# Mutating a minibinder against a Paraprevotella acetyltransferase

The target is a GNAT-family acetyltransferase from Paraprevotella, or possibly one domain of it. The binding site spans several strands and their neighboring helices and loops, mixing hydrophobic and charged side chains.

Target sequence: MEKEEMIRPLGISDMDTVLRIWKTSNLQAHSFVPSGYWERNVELVRKAMSEAEVWIYESDGRIVGFVGLAGDYIAGIFVEMECRSRGIGHALLDFLKKRHRFLLLHVYEKNSRAIAFYRREGFECRDRHVEEDTGEMEWTMAWMKENIPF

The starting minibinder has 79 residues: MDKDEFKEALLRLMQYAIKIYDKKADNKEEYSDKIRNFDKEDFESKYRKVKTKNLSYEELEEILDKFAKFFRYIRFFIN

Folding the sequences together gives this model.
């Protein structure tokens, strides 16, 4: 009896589920940001996701994670809290690495778990700046596909 | 990543950021002050420099790092 794991594009019927995952993930990971910030931005994020490239990770018919892209820029990777440590984030990034030669993102400095994850995935910290909406320090991180001479 | 590939990646990112900036600048929303502080003329000057000059890898990295915070304008969740 095989489990079905797949990565597929965002569909219209998926939107409420991905917005819930987006909100709960940010509330959990970014407790240093006032919780109202995330709630106030849900509708802006809904509009942005409807215009963006979004890939869904589906496990046995359930949406358990997703990644949003704007070209080579990762707007975020989000995994259902109960499903973390199952390699879903890695699978989403591996999917992207097969399709991209360069990836860029921002991550709050206080989100040490996410920074550690991105570093394990081959991202490197580049520049750091204060994010104006929250007053929190953010890193720019980048991944560049290596040309292997062998 | 070799220099030519990095140059092309940087150009794509810069082009996308300019496009999103233009789209958002047409809206009288909460972005107006942040968008007005974005020096688009300087950004476009650097884009043309990357496109037309034979810059070193280090010079390309410096341009990426100098403009890194402005690539956030292409972030879809406005955080």
């Amino acid at each position: 009896m095989e489990k079905e794991e797949m990565i597929r594009p965002l569909g219209i019927s998926d939107m409420d589920t991905v917005l819930r995952i987006w909100k709960t993930s940010n509330l959990q990971a970014h407790s240093f940001v006032p919780s109202g910030y995330w709630e106030r931005n849900v509708e802006l994020v809904r509009k942005a996701m409807s215009e963006a490239e979004v890939w869904i990770y589906e496990s046995d018919g359930r949406i358990v994670g997703f990644v949003g892209l704007a070209g080579d820029y990762i707007a975020g990777i989000f995994v259902e809290m109960e499903c973390r440590s199952r390699g879903i984030g890695h699978a989403l990034l591996d999917f992207l690495k097969k399709r991209h030669r360069f990836l860029l993102l921002h991550v709050y400095e206080k989100n040490s778990r996410a920074i550690a994850f991105y570093r394990r995935e081959g991202f490197e910290c580049r520049d750091r700046h204060v994010e104006e909406d929250t007053g929190e320090m953010e890193w720019t991180m980048a991944w560049m596909k290596e040309n292997i001479p062998f | 990543m070799d220099k030519d590939e990095f140059k092309e990646a940087l150009l794509r990112l810069m082009q996308y950021a300019i496009k999103i900036y233009d789209k958002k600048a047409d809206n009288k929303e909460e972005y107006s002050d942040k968008i007005r502080n974005f020096d688009k003329e300087d950004f476009e000057s650097k884009y043309r420099k990357v496109k037309t000059k034979n810059l070193s890898y280090e010079e390309l990295e410096e341009i990426l790092d100098k403009f890194a915070k402005f690539f956030r304008y292409i972030r879809f969740f406005i955080n």

All structures and effects here are computed predictions, unverified by experiment. Each variant is compared with the parent sequence, the best design up to that point.

## Alanine 68 to proline, lysine 69 to arginine, phenylalanine 77 to leucine

Where do these mutations belong: stronger binder, weaker binder, or no change?

Result: A much weaker binder is predicted, and the parent stays.

In the parent, binder Ala68 grazes target His106 and Thr140, Lys69 rests on target His129, and Phe77 on target Trp22. The variant cannot be placed reliably, so its contacts are unknown. Proline may disrupt helix 3, but the mutations are not tested separately.

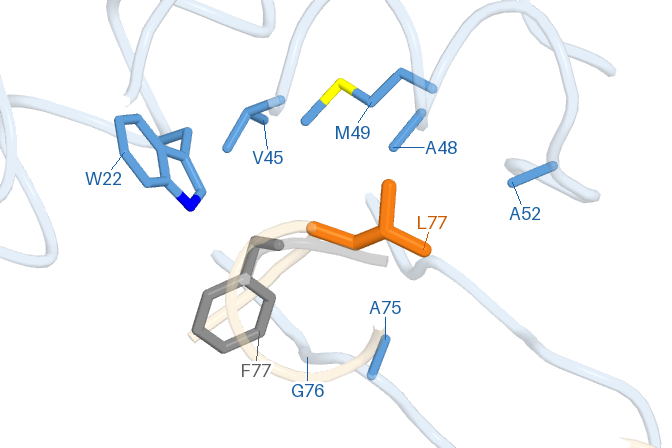
Phenylalanine 77 to leucine near target Trp22, Val45 and Met49, with the old side chain gray, the new one orange and target residues blue. Each close-up shows one of several predicted models, with close polar atoms joined by dashes; the text follows the consensus of the predictions, so the two can differ.

## Arginine 12 to leucine

Does this mutation bring about stronger binding than the parent's?

Result: No, predicted binding weakens, so it is dropped.

Binder Arg12, in helix 1, forms a salt bridge with target Asp72. Leucine has no charge to offer and finds no lasting partner, which probably explains the decline. Neighboring Leu13 also loses target Leu104.

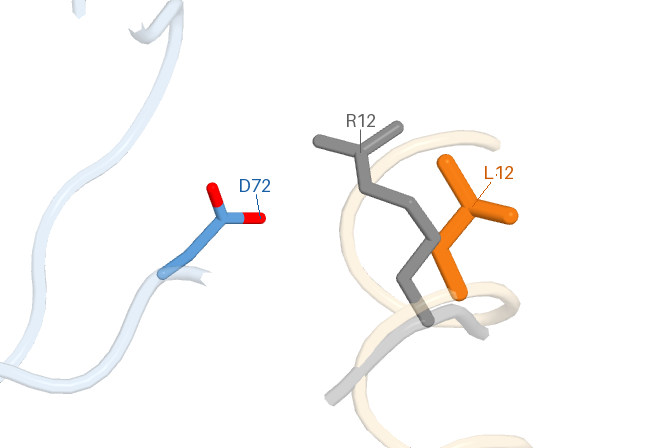
Arginine 12 to leucine, with target Asp72.

## Alanine 68 to glutamate, arginine 72 to glutamate, phenylalanine 76 to methionine

Could you tell me whether this trio improves affinity?

Result: No, computed affinity drops, and the parent stays.

The binder shifts. In helix 3, Glu68 gains a salt bridge to target Arg126 but sits near target Asp127. Position 72, which lay against target Glu131, now brings negative charge close to both it and Glu138. Met76 leaves phenylalanine's hydrophobic patch around target Val45 and Met49 for target Tyr37 and Asn41. Repulsion and lost packing are both plausible causes.

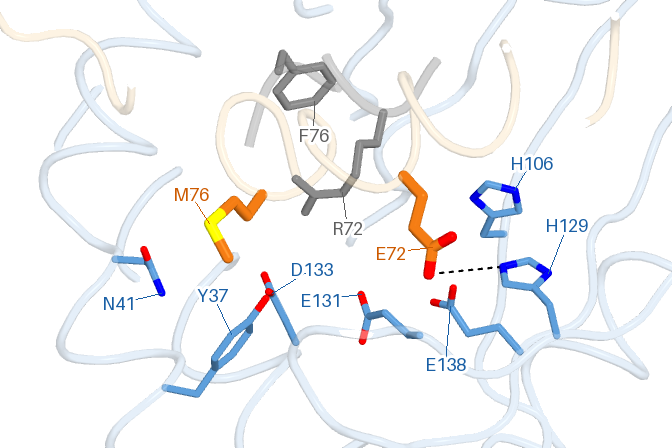
Phenylalanine 76 to methionine and arginine 72 to glutamate, with the old binder laid onto the new pose, near target Tyr37, Asn41, Glu131 and Glu138.

## Tyrosine 31 to arginine

Does this mutation affect how the binder binds?

Result: It doesn't appear to in the prediction, and it is not kept.

Binder Tyr31, in a loop, only brushes target Leu44. Arginine leans more fully on that leucine but gains no charged partner, suggesting a peripheral position.

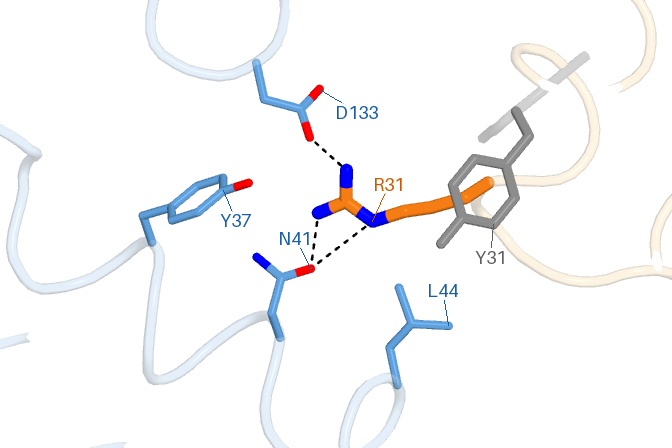
Tyrosine 31 to arginine, with target Tyr37, Asn41, Leu44 and Asp133.

## Glutamate 5 to isoleucine

Should this mutation go into affinity maturation?

Result: No; it is predicted to undermine binding.

Binder Glu5, in helix 1, makes a salt bridge with target Arg101 and a hydrogen bond to target Asn147. Isoleucine trades these for packing against target Arg101 and Met144, and binder Asp65 loses its bridge to target Arg126. The added hydrophobic contact apparently does not repay the polar losses.

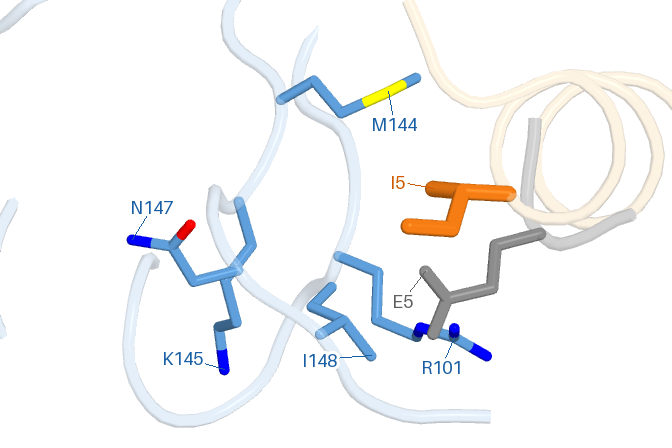
Glutamate 5 to isoleucine, with target Arg101, Met144 and Asn147.

## Tyrosine 16 to threonine

How would you describe this mutation's impact on binding?

Result: Positive, by prediction. Thr16 joins the parent sequence.

Binder Tyr16, in helix 1, lies against target Ala70 and Gly71; threonine touches only Ala70. Meanwhile, binder Leu13 reaches target Phe102, and Arg72 reaches target His129. Removing the bulky ring may let the helices settle better.

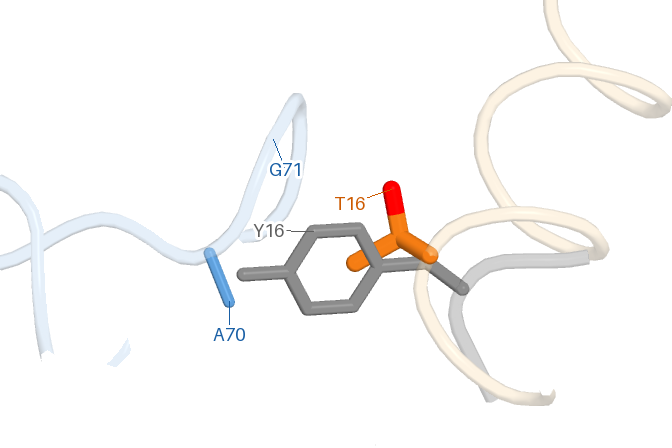
Tyrosine 16 to threonine, with target Ala70 and Gly71.

## Aspartate 2 to glutamate, alanine 9 to arginine, lysine 24 to glutamate

Which bin fits this set: stronger binder, weaker binder, or no change?

Result: A far weaker binder in the model, so none is kept.

Binder position 2 loses a faint contact with target Asn147. Arg9 keeps alanine's contact with target Phe102 and pairs with target Asp72, while binder Arg12 loses that partner. Position 24 swaps its salt bridge from target Glu51 to target Lys47, leaving like charges close at Glu51. The new pairs seem poor substitutes, though no single mutation can be blamed.

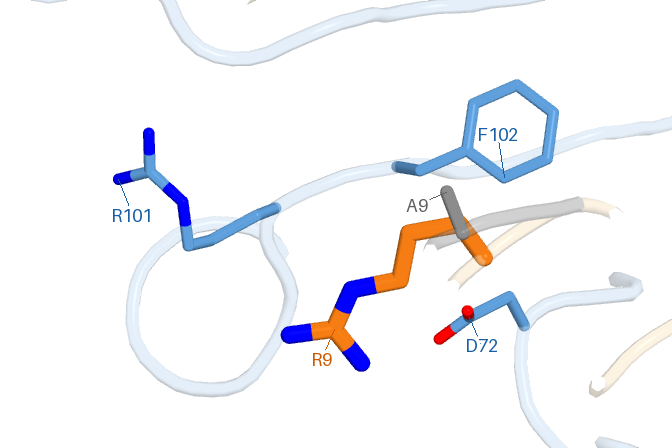
Alanine 9 to arginine, with target Asp72, Arg101 and Phe102.

## Glutamate 61 to arginine

Does this mutation give stronger binding than the parent's?

Result: No, modelled binding weakens sharply, and Glu61 stays.

Binder Glu61, in helix 3, forms a salt bridge with target Arg126. The mutation puts positive beside positive, and binder Leu64 loses contact with Arg126 too. Turning attraction into repulsion is the likely cause.

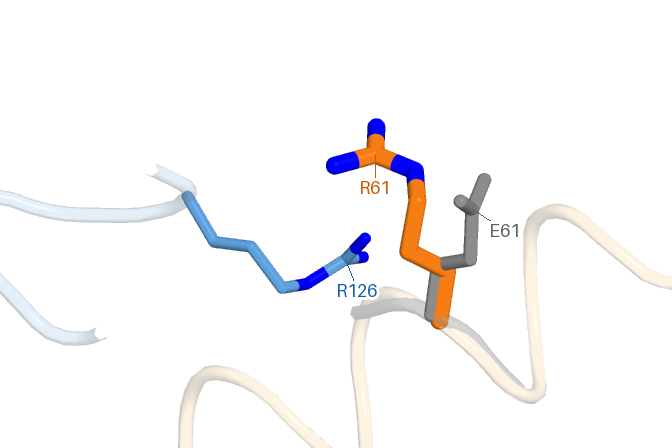
Glutamate 61 to arginine, with target Arg126.

## Alanine 9 to asparagine, arginine 75 to glutamine, phenylalanine 76 to proline

Would you tell me whether this combination improves affinity?

Result: Yes, predicted affinity improves, and all three mutations carry forward.

Binder Asn9 touches target Phe102, as alanine did. In the C-terminal loop, Gln75 gives up arginine's salt bridge to target Glu138 and nearby packing, resting on target Ala70 instead. Pro76 meets target Leu44 and Ala48, where phenylalanine met Val45 and Ala48.

The binder shifts, and its Phe77 now sits among target Met49, Ala52, Val54 and Gly68. Proline may stiffen the loop in a useful shape, but the credit belongs to the set.

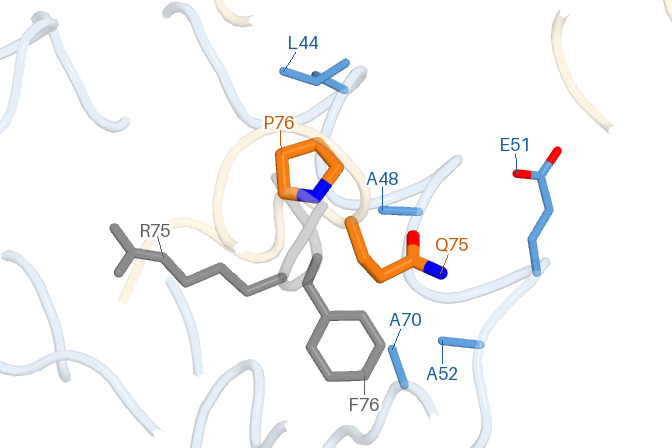
Arginine 75 to glutamine and phenylalanine 76 to proline, with the old binder laid onto the new pose, near target Leu44, Ala48 and Ala70.

## Leucine 13 to phenylalanine

Does this mutation change how the binder binds?

Result: It seems to: computed binding weakens, so Leu13 stays.

In the parent, this helix 1 leucine touches target Asp72. Phenylalanine also reaches target Tyr73, Phe102 and Leu104, but binder Thr16, Glu61 and Leu64 lose packing against target Ala70, Arg126 and Phe102, respectively. The ring may be crowding out its neighbors.

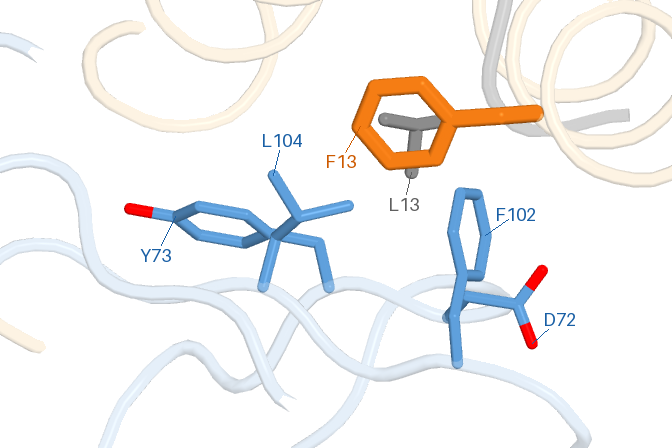
Leucine 13 to phenylalanine, with target Asp72, Tyr73, Phe102 and Leu104.

## Tyrosine 73 to alanine

Does this mutation belong in affinity maturation?

Result: It is optional; predicted binding is about the same, and the parent stays.

Binder Tyr73, in helix 3, hydrogen-bonds to target Glu131 and the backbone of Glu132. Alanine loses those bonds. They may be worth little, or be offset as binder Glu30 and Tyr31 gain contacts with target Lys47, Leu44 and Glu51.

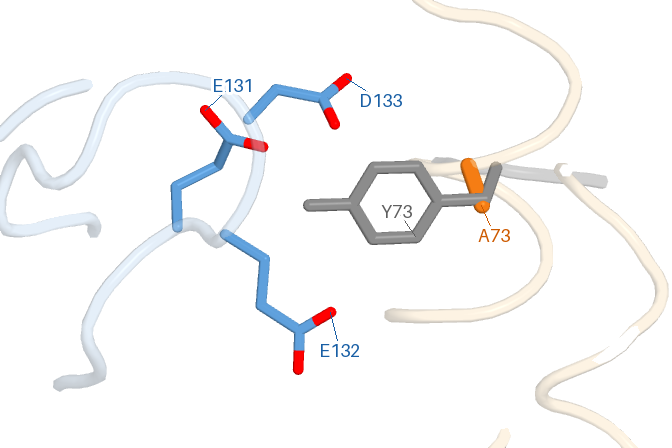
Tyrosine 73 to alanine, with target Glu131, Glu132 and Asp133.

## Arginine 12 to asparagine, lysine 24 to histidine, tyrosine 73 to glutamate

What impact do these mutations have on binding?

Result: Negative, according to the model, and they are dropped.

Binder Asn12 loses the salt bridge to target Asp72, and His24 merely touches target Glu51, lysine's former charge partner. Glu73 replaces tyrosine's hydrogen bonds with a like charge near target Glu132. Since alanine is tolerated at 73, the changed charges are likelier culprits than the missing tyrosine.

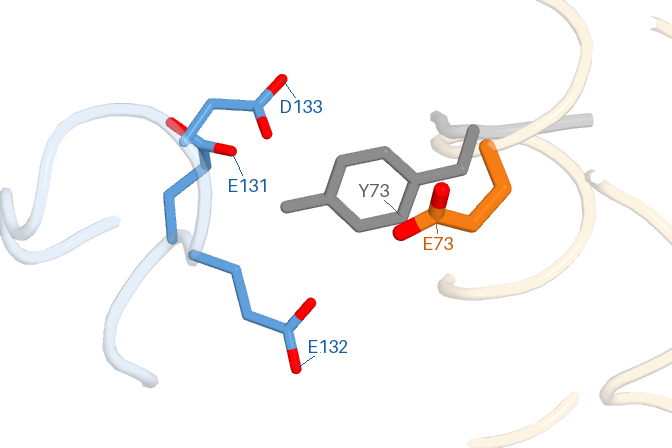
Tyrosine 73 to glutamate, with target Glu131, Glu132 and Asp133.

## Phenylalanine 6 to histidine, arginine 12 to methionine, asparagine 37 to threonine

How does this set sort: stronger binder, weaker binder, or no change?

Result: A much weaker binder is expected, so the parent stays.

In the parent, binder Phe6 rests on target Met144, Arg12 pairs with target Asp72, and Asn37 has no regular partner. The variant's position is too uncertain to read contacts from. Removing Arg12 again accompanies a decline, though the more polar His6 could contribute.

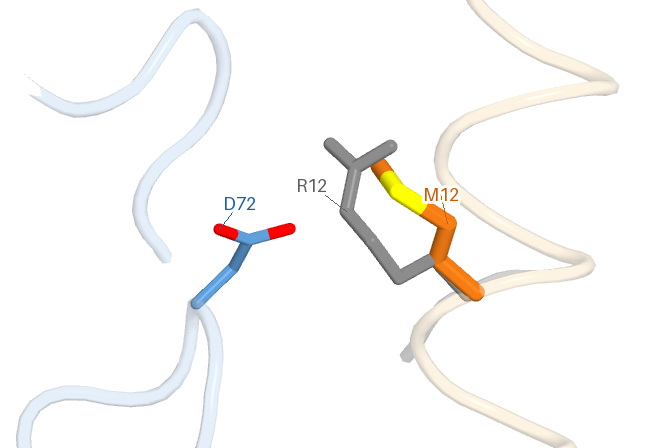
Arginine 12 to methionine beside target Asp72, with the variant laid onto the earlier design's pose.

## Tyrosine 31 to phenylalanine, lysine 69 to leucine, phenylalanine 77 to tryptophan

Do these mutations bring about stronger binding than the parent's?

Result: Yes, stronger binding is predicted, and all three enter the parent sequence.

Binder position 31 stays clear of the target, and Leu69 rests on target His129 as lysine did. Trp77 keeps phenylalanine's contacts with target Met49, Val54, Gly68 and Ala75, trading Ala48 and Ala52 for Phe66 and Phe78. Its backbone, already hydrogen-bonded to target Trp22, also bonds to Asn26. The larger ring plausibly fills this hydrophobic pocket better, although no variant isolates it.

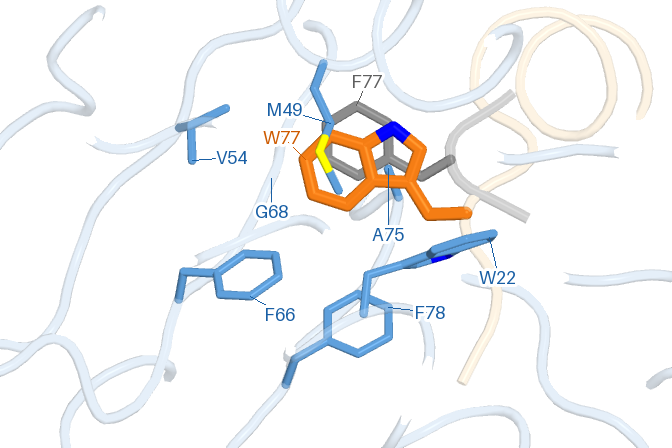
Phenylalanine 77 to tryptophan, with target Trp22, Met49, Val54, Phe66 and Phe78.

## Glutamate 30 to leucine

Can you tell me whether this mutation improves affinity?

Result: No, modelled affinity drops, and Glu30 stays.

Neither side chain at this binder loop position holds on to the target. Binder Lys24 loses its bridge to target Glu51, and other contacts come and go, but they offer no clear explanation.

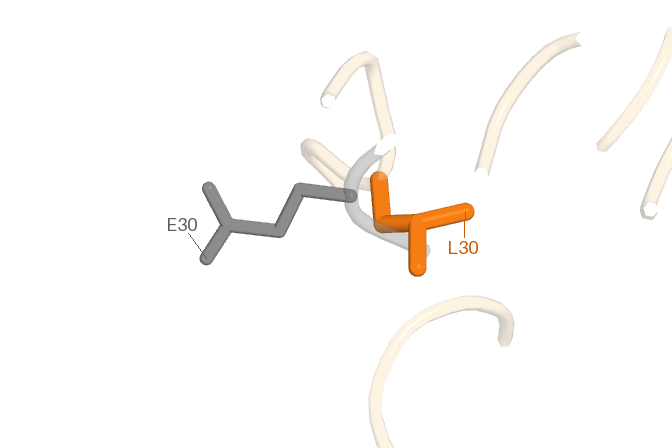
Glutamate 30 to leucine, with no target residue close enough to draw.

## Isoleucine 78 to valine

Does this mutation affect the way the binder binds?

Result: Not appreciably in the prediction, so the parent stays.

Binder Ile78, in the C-terminal loop, lies against target Trp38, His106 and Tyr108, with a backbone hydrogen bond to target Ala75. Valine keeps only Trp38 and Tyr108, while binder Asn79 gains a bond to the backbone of target His106. The gain may balance the losses.

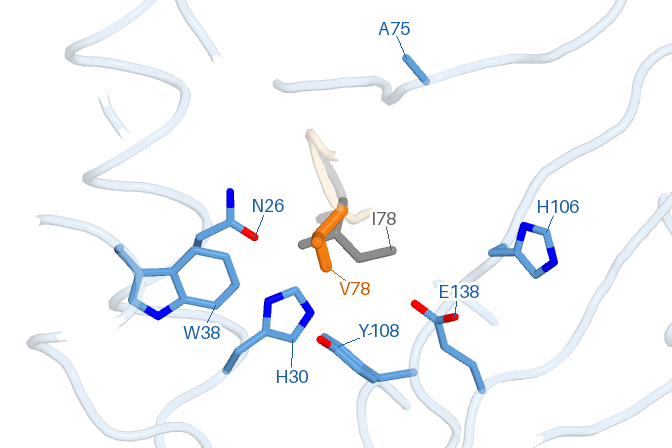
Isoleucine 78 to valine, with target Trp38, Ala75, His106 and Tyr108.

## The final design

The best design carries Asn9, Thr16, Phe31, Leu69, Gln75, Pro76 and Trp77. It is predicted to bind far better than the starting design, with a confidently modelled interface.

Final sequence: MDKDEFKENLLRLMQTAIKIYDKKADNKEEFSDKIRNFDKEDFESKYRKVKTKNLSYEELEEILDKFALFFRYIQPWIN

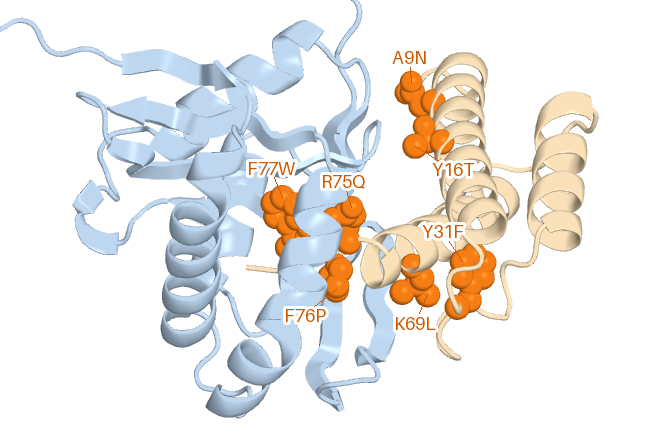
The final complex, with the target pale blue, the binder pale orange and side chains that differ from the start as orange spheres.

## What this target wants

The predictions favor matched charges along the binder's helices: acids at 5 and 61 for target Arg101 and Arg126, and arginine at 12 for target Asp72. Single mutations support each of these. Lysine at 24, facing target Glu51, has less direct support.

Between these pairs, binder Phe6, Leu13 and Leu64 cover target Met144, Phe102 and Leu104. Moderate size appears to suit helix 1, with leucine favored over phenylalanine at 13 and threonine over tyrosine at 16.

In the C-terminal loop, the favored arrangement is Gln75 and Pro76 followed by a large aromatic at 77, reaching the target pocket lined by Met49, Val54, Phe66 and Phe78, though these mutations are tested only in groups. Isoleucine or valine serves at 78, and positions 31 and 73 tolerate some change.

The predictions argue against breaking the salt bridges at 5, 12 and 61, and especially against a positive charge facing target Arg126. More tentatively, they disfavor proline within helix 3 and added acids beside target Glu131, Glu132 and Glu138.